Mutating a nanobody against a DUF177 domain-containing protein

The starting design was a 112-residue nanobody (VHH), modelled against a DUF177 domain-containing protein from a Bacteroidota bacterium. All structures and binding changes here came from computation on predicted interfaces, and none was measured.

Target: MDKLSKYSIPFAGLSVGNHHFNFSIEDAFFENFEFSEIQKANIVVNIEFQKQSAMFILLFEISGTVNIVCDRCLDNFDFPIQGNYKLIVKFGDNQFEETDEILIIPEKEHQVNISQYIYEYIHLCLPLQRIHPENEAGESECNPDVLEKLNKHKNLRNPEEPIDERWNALKNIKLN

Starting design: EVQLVESGGGLVQAGGSLRLSCVASGITISDDQLAWYRQPPGNERDWVATIMDERTFYADSVKGRFTVSRDNAKNTLYLQMNSLEPEDTATYYCWDNDDDIWGQGTLVTVSS

Residues are numbered sequentially along each chain, not by an antibody scheme. The binder's CDR2 lay across a largely hydrophobic patch of the target: Thr50 against Pro10, Met52 against Phe21 and Phe23, and Phe57 against Pro10, Leu14 and Phe21. Binder Arg55 rested on Phe21 and hydrogen-bonded to the backbone of target His20. From the framework, Tyr37 hydrogen-bonded to target His110, and Trp47 leaned on Ala12 and His110. CDR3 met the target's N-terminal loop, with Asn97 hydrogen-bonded to Ser5 and Asp100 against Lys3.

Mutations refer to the binder. Each candidate was built on, and compared with, the best design so far, called the template.

1. Relative to the template, R55K+D98E was predicted to bind worse. Arg55 had engaged target His20 and Phe21, whereas Asp98 had only grazed Lys3 and Lys6. Both mutations kept the charge, but lysine lacks the flat guanidinium group that suits an aromatic neighbor. The candidate could not be placed reliably, so its new contacts were unknown, and the starting design remained the template.

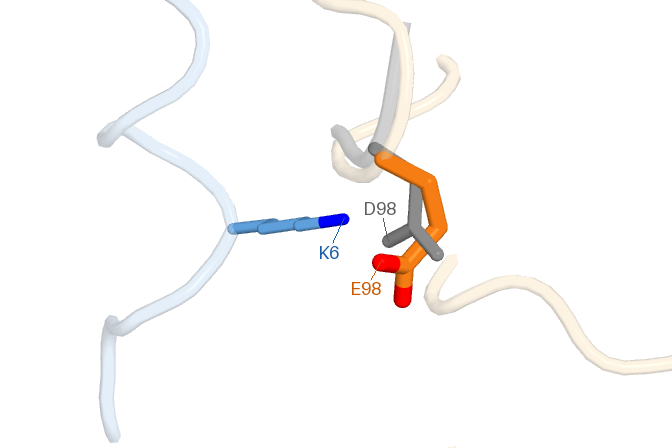
D98E beside target Lys6, with the old side chain in gray, the new one in orange and target residues in blue. Dashes in these pictures mark polar contacts in a single prediction; the text counts only contacts that most of the models share.

2. The computed effect of D98L+D99N+D100N on binding was strongly unfavorable. Binder Asp100 had rested against target Lys3, with Asp98 and Asp99 making glancing contact nearby. Stripping so much negative charge from beside Lys3 and Lys6 may have cost electrostatic attraction, though no dependable pose emerged to check this. The mutations were dropped.

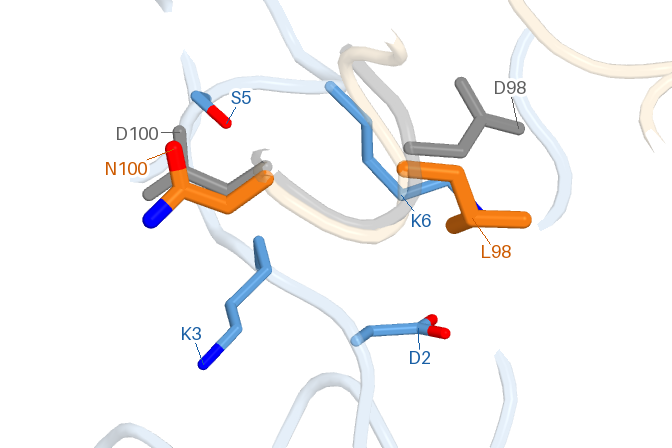
D100N and D98L, overlaid on the template's pose near target Asp2, Lys3, Ser5 and Lys6.

3. As a variant of the template, R55K+F57I was expected to be a much weaker binder. Both original side chains had met target Phe21, and the ring of Phe57 had also covered Pro10 and Leu14. Isoleucine is hydrophobic but may be too short to span that patch. The binding mode was unresolved, and neither mutation was kept.

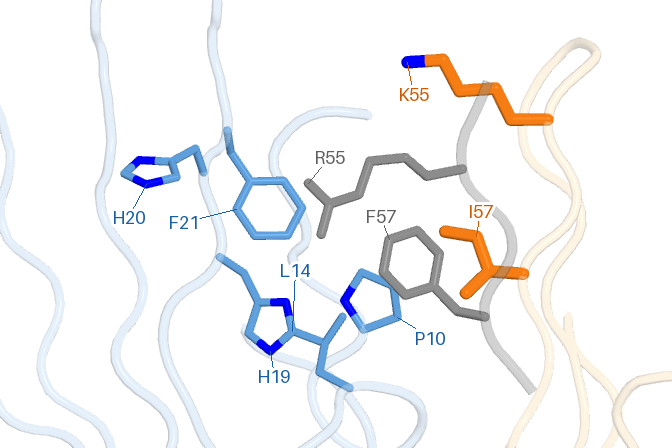
F57I and R55K with target Pro10, Leu14, His19, His20 and Phe21.

4. My read on D32E+N97F+D98E was a large loss in predicted affinity. Binder Asp32 had no persistent contact and Asp98 only marginal ones, but Asn97 had hydrogen-bonded to target Ser5. A bulky nonpolar ring in that polar spot was a plausible cause, although the model offered no trustworthy placement. The template stood.

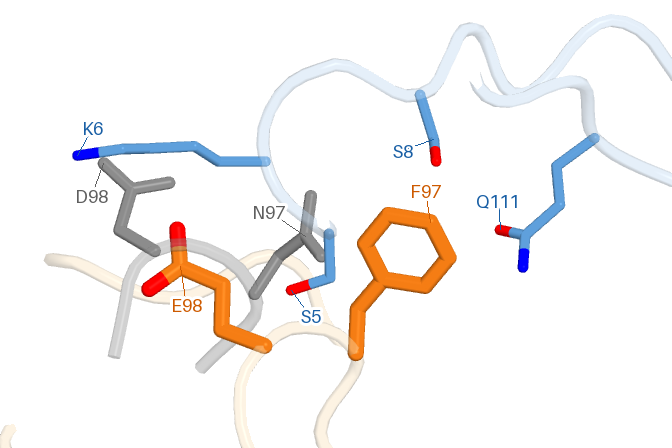
N97F and D98E near target Ser5, Lys6, Ser8 and Gln111.

5. With T50E+W95L, modelled engagement of the target was reduced relative to the template. Binder Thr50 had sat against target Pro10, while Trp95 had just brushed Ser5. A carboxylate beside a nonpolar proline ring could be costly to bury, but with the pose uncertain and the mutations paired, this remained an inference. Both were discarded.

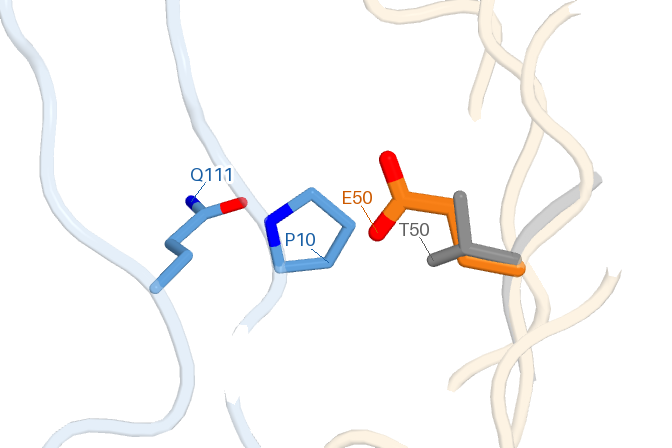
T50E with target Pro10 and Gln111.

6. In summary, R55I+Y58W+D99V was a large predicted setback. Binder Tyr58 and Asp99 had only skimmed target Gly13 and Lys3, respectively, so Arg55 had the most to lose. An isoleucine side chain cannot hydrogen-bond to the His20 backbone. No credible complex was obtained, and nothing was carried forward.

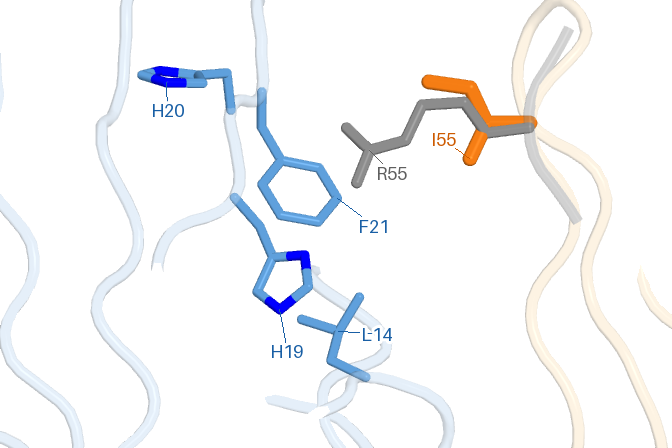
R55I, overlaid on the template's pose near target Leu14, His19, His20 and Phe21.

7. Compared with the template, R55M+D99E was predicted to bind far worse, and it was set aside. Position 99, marginally in contact with target Lys3, kept its charge. Methionine at 55 offered a long chain for Phe21 but no donor for His20. Its actual placement was unclear, yet the result suggested that length and hydrophobicity could not stand in for arginine.

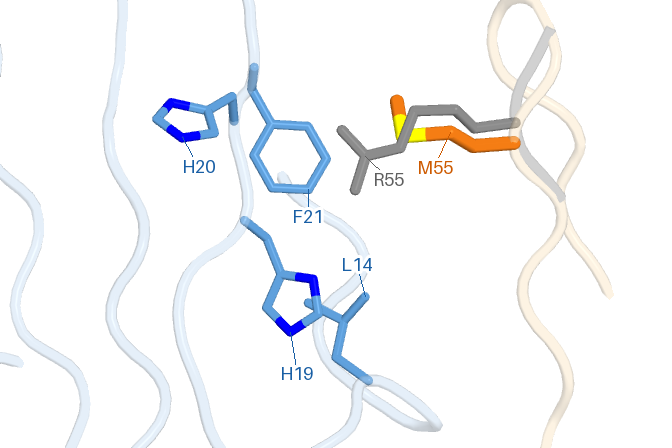
R55M with target Leu14, His19, His20 and Phe21.

8. The computed effect of Y58W+D98S on binding was favorable. Where binder Asp98 had grazed target Lys3 and Lys6, Ser98 settled against Lys6, and neighboring Asn97 added close contact with Ser5. Trp58 stayed peripheral, brushing Ala12 instead of Gly13. A small neutral residue may have let CDR3 sit closer, although the mutations were not tested separately. This candidate became the template.

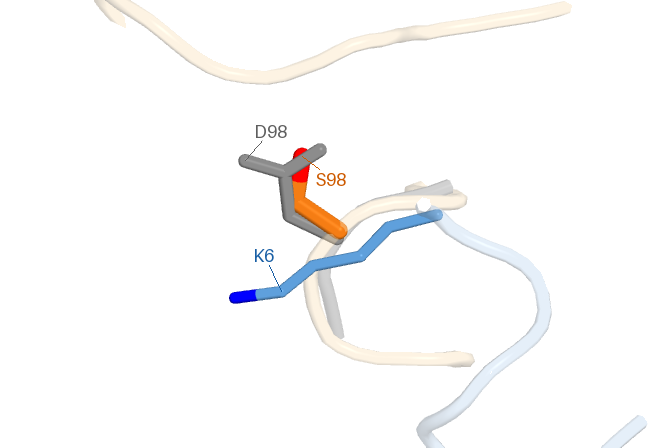
D98S beside target Lys6.

9. As a variant of the new template, F57T+S98G+D100H was expected to be a far weaker binder. It gave up the ring spanning target Pro10, Leu14 and Phe21, the serine against Lys6, and an aspartate lightly touching Asp2, Lys3 and Ser5. Threonine probably covered too little of the hydrophobic patch, but no reliable pose showed this. The template was unchanged.

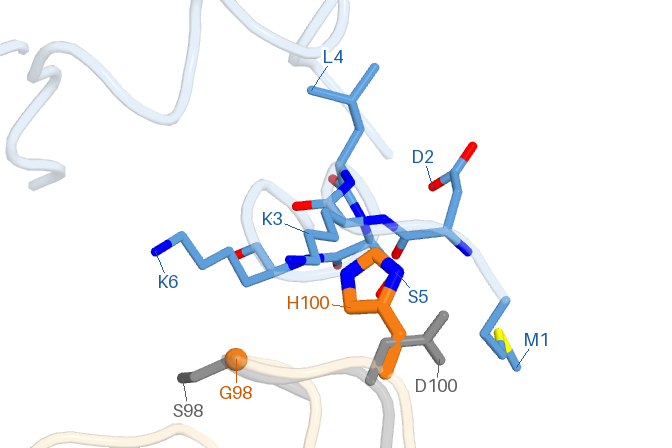
D100H and S98G, overlaid on the template's pose along target Met1 to Lys6.

10. I read N97Q+S98R+D100V as a large loss in modelled affinity. Glutamine lengthened the side chain that had fitted against target Ser5, arginine brought positive charge toward Lys6, and valine removed a negative charge near Lys3. Crowding or repulsion could have been responsible. The candidate found no convincing position on the target and was not retained.

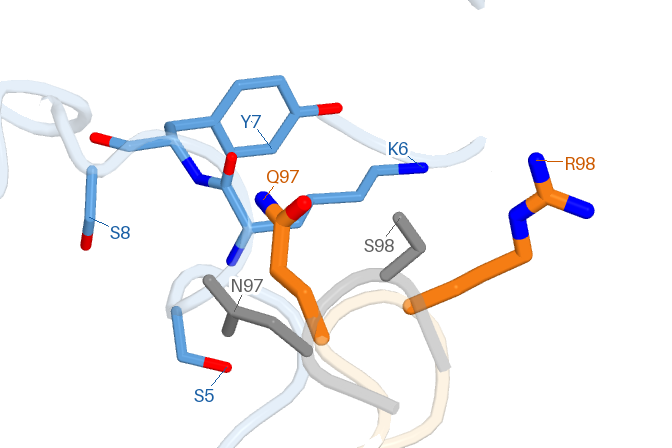
N97Q and S98R, overlaid on the template's pose along target Ser5 to Ser8.

11. With Q33S+D100S, predicted engagement of the target fell sharply relative to the template. Binder Gln33 had only skimmed target Lys6, Ser8 and Gln111, and Asp100 had been similarly loose against the N-terminal loop. Such faint contacts did not explain the size of the drop, and the new ones could not be established. Both mutations were dropped.

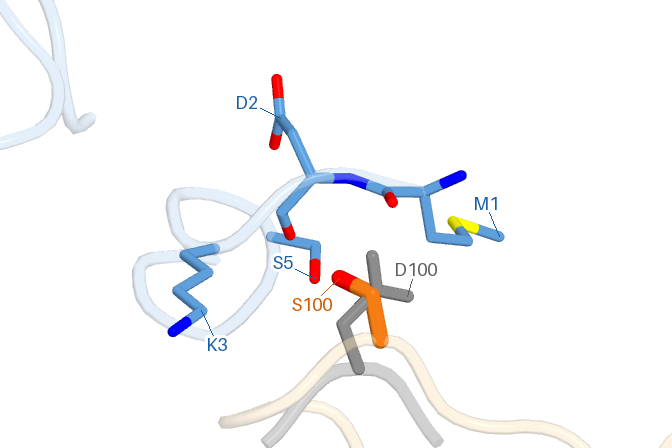
D100S, overlaid on the template's pose near target Met1, Asp2, Lys3 and Ser5.

12. The summary for W58F+W95F+S98Q was a predicted improvement. The mutated sites changed little: Phe58 brushed target Gly13 as well as Ala12, Phe95 still lay against Ser5, and Gln98 still lay against Lys6. Elsewhere, binder Gln33 gained a hydrogen bond to the Lys6 backbone, Asp100 gained one to Ser5, and Thr50 took over from Met52 on Pro10. The smaller rings may have allowed a subtle reseating. All three mutations entered the template.

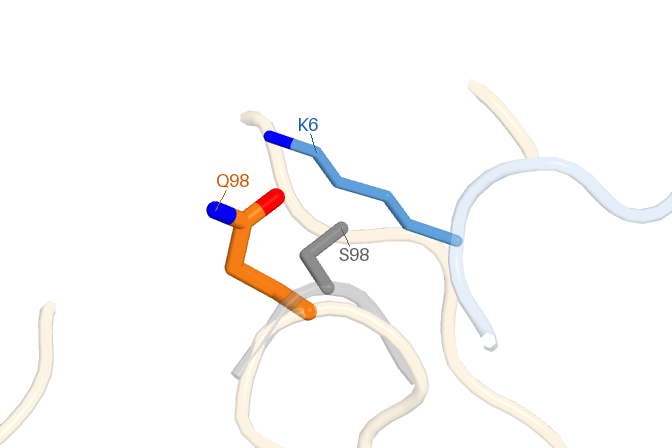
S98Q beside target Lys6.

13. Relative to this template, R55L+F58L+F95R was predicted to bind much worse. Leucine at 55 could not supply the side-chain hydrogen bond to target His20. The candidate also lost the ring near Ala12 and Gly13 and put a charge where Phe95 had met Ser5. Without a settled pose these costs could not be ranked, and the template stayed.

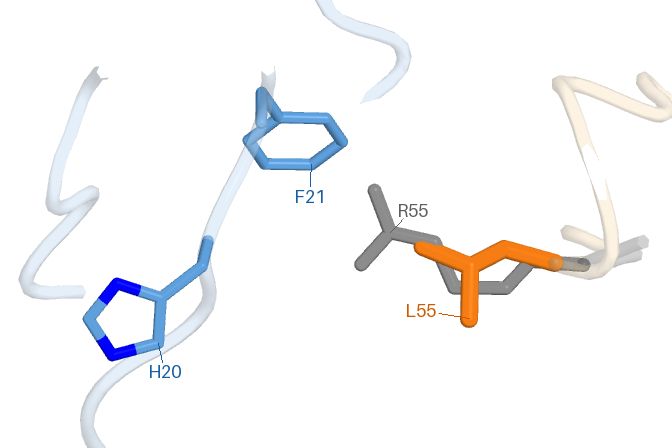
R55L with target His20 and Phe21.

14. The modelled effect of F58S+F95W+D100R on binding was strongly unfavorable. Binder Phe58 had been peripheral, and tryptophan at 95 had been present in earlier templates. That made the charge reversal at 100 a reasonable suspect, since it replaced the aspartate bonded to target Ser5 with a cation near Lys3. The placement was unreliable, and the candidate was discarded.

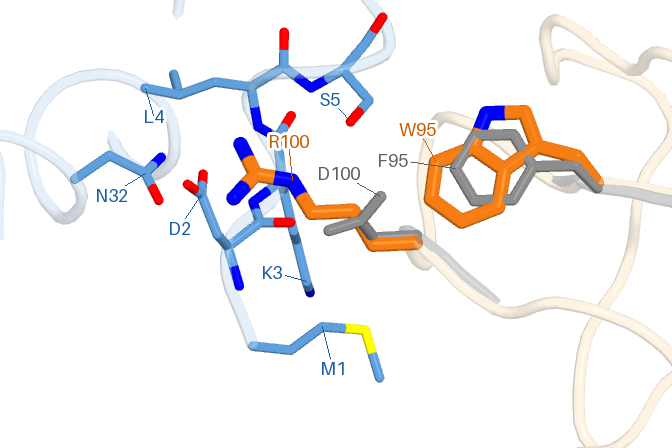
D100R and F95W, overlaid on the template's pose near target Met1 to Ser5 and Asn32.

15. As a variant of the template, T50S+F57M+D100H was computed to be a much weaker binder. Binder Thr50 and Phe57 had shared target Pro10, with Phe57 also reaching Gly13, Leu14 and Phe21, while Asp100 had bonded to Ser5. Losing a methyl group and a rigid ring may have loosened the hydrophobic contact, but the complex was too uncertain to tell. None was kept.

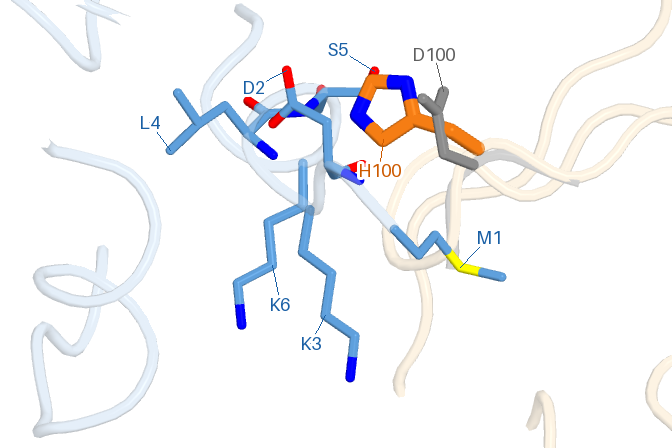
D100H, overlaid on the template's pose along target Met1 to Lys6.

16. My read on Q33T+R55L+N97Q was a steep loss in expected affinity. Each original residue had hydrogen-bonded to the target's backbone: Gln33 at Lys6 and Ser8, Arg55 at His20, and Asn97 at Ser5 and Lys6. Such bonds depend on precise reach, which these mutations probably disturbed. No firm binding mode was found, and the template held.

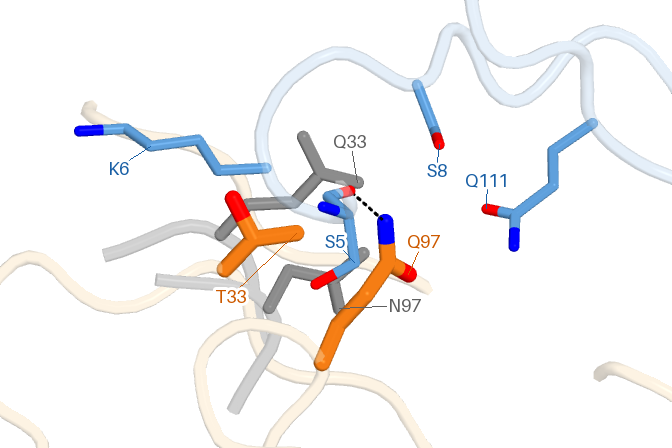
N97Q and Q33T near target Ser5, Lys6, Ser8 and Gln111.

17. With F95G+N97G+D99S, modelled engagement of the target was greatly improved relative to the template, and the pose shifted. Binder Phe95 had lain against target Ser5, and Asn97 against Ser5 and Lys6; now Gly95 merely brushed Met1, and Gly97 brushed Gln111. Ser99 skimmed Met1 and Asp2 instead of Met1 and Lys3. Binder Val2 and Ile27 closed on Met1, and the Gln33 backbone bonded to Ser5. In exchange, Gln33 lost its bond to Lys6, Gln98 left Lys6, and Asp100 lost its bond to Ser5. The glycines plausibly gave room and flexibility for the target's N-terminus to nestle against the binder, though no mutation was isolated. All three were kept.

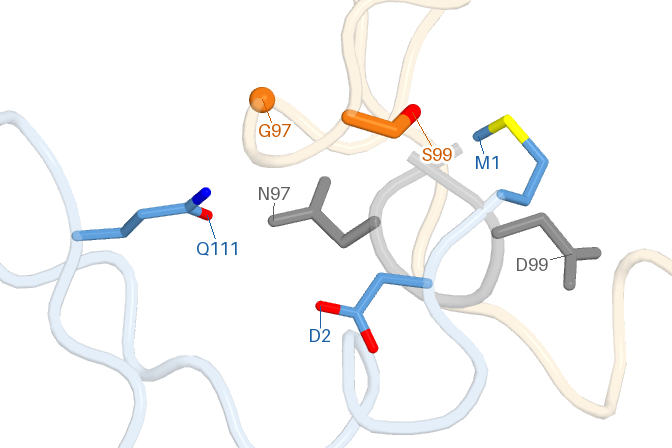
N97G and D99S near target Met1, Asp2 and Gln111, with the earlier binder overlaid on the candidate's pose.

Candidate 17 was the best design overall. It differed from the start by Y58F+W95G+N97G+D98Q+D99S and was predicted to bind far better, with a confidently modelled interface.

Final design: EVQLVESGGGLVQAGGSLRLSCVASGITISDDQLAWYRQPPGNERDWVATIMDERTFFADSVKGRFTVSRDNAKNTLYLQMNSLEPEDTATYYCGDGQSDIWGQGTLVTVSS

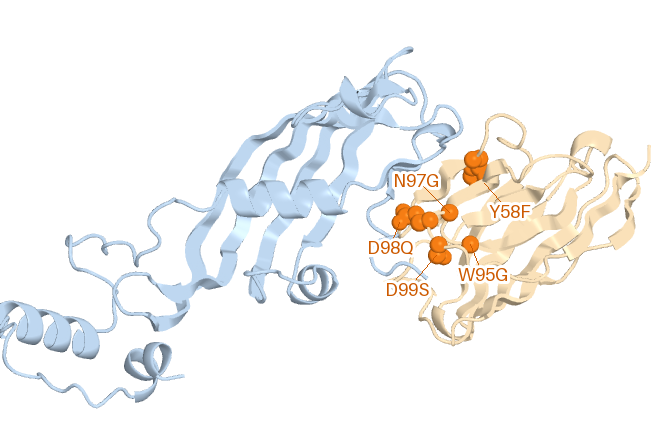
The whole final complex, with the target in pale blue, the binder in pale orange and side chains that differ from the start as orange spheres.

For this target, the predictions favored keeping the CDR2 face: Thr50 and Met52 for nonpolar contact with target Pro10, Phe21 and Phe23, an aromatic ring at 57 across Pro10, Leu14 and Phe21, and arginine at 55 to pair that contact with a hydrogen bond to His20. Framework Tyr37 and Trp47, never mutated, held His110. Position 58 stayed aromatic in every template.

At the target's N-terminus, the predictions favored glycines at binder positions 95 and 97 together with serine at 99. In that arrangement, binder Val2, Leu4, Ile27 and Ile101 gave target Met1 hydrophobic surroundings. Polar residues did the rest: Gln33 bonded to Ser5 and Ser8, Asp96 to Asp2 and, through its own backbone, Gln111, and Gln98 to Ser8 and Asn113.

The predictions argued against replacing Thr50, Arg55, Phe57 or Asp100, enlarging residue 97, or adding positive charge to CDR3 near target Lys3 and Lys6. Because mutations always came in groups, these were recurring patterns and not proven single-residue effects.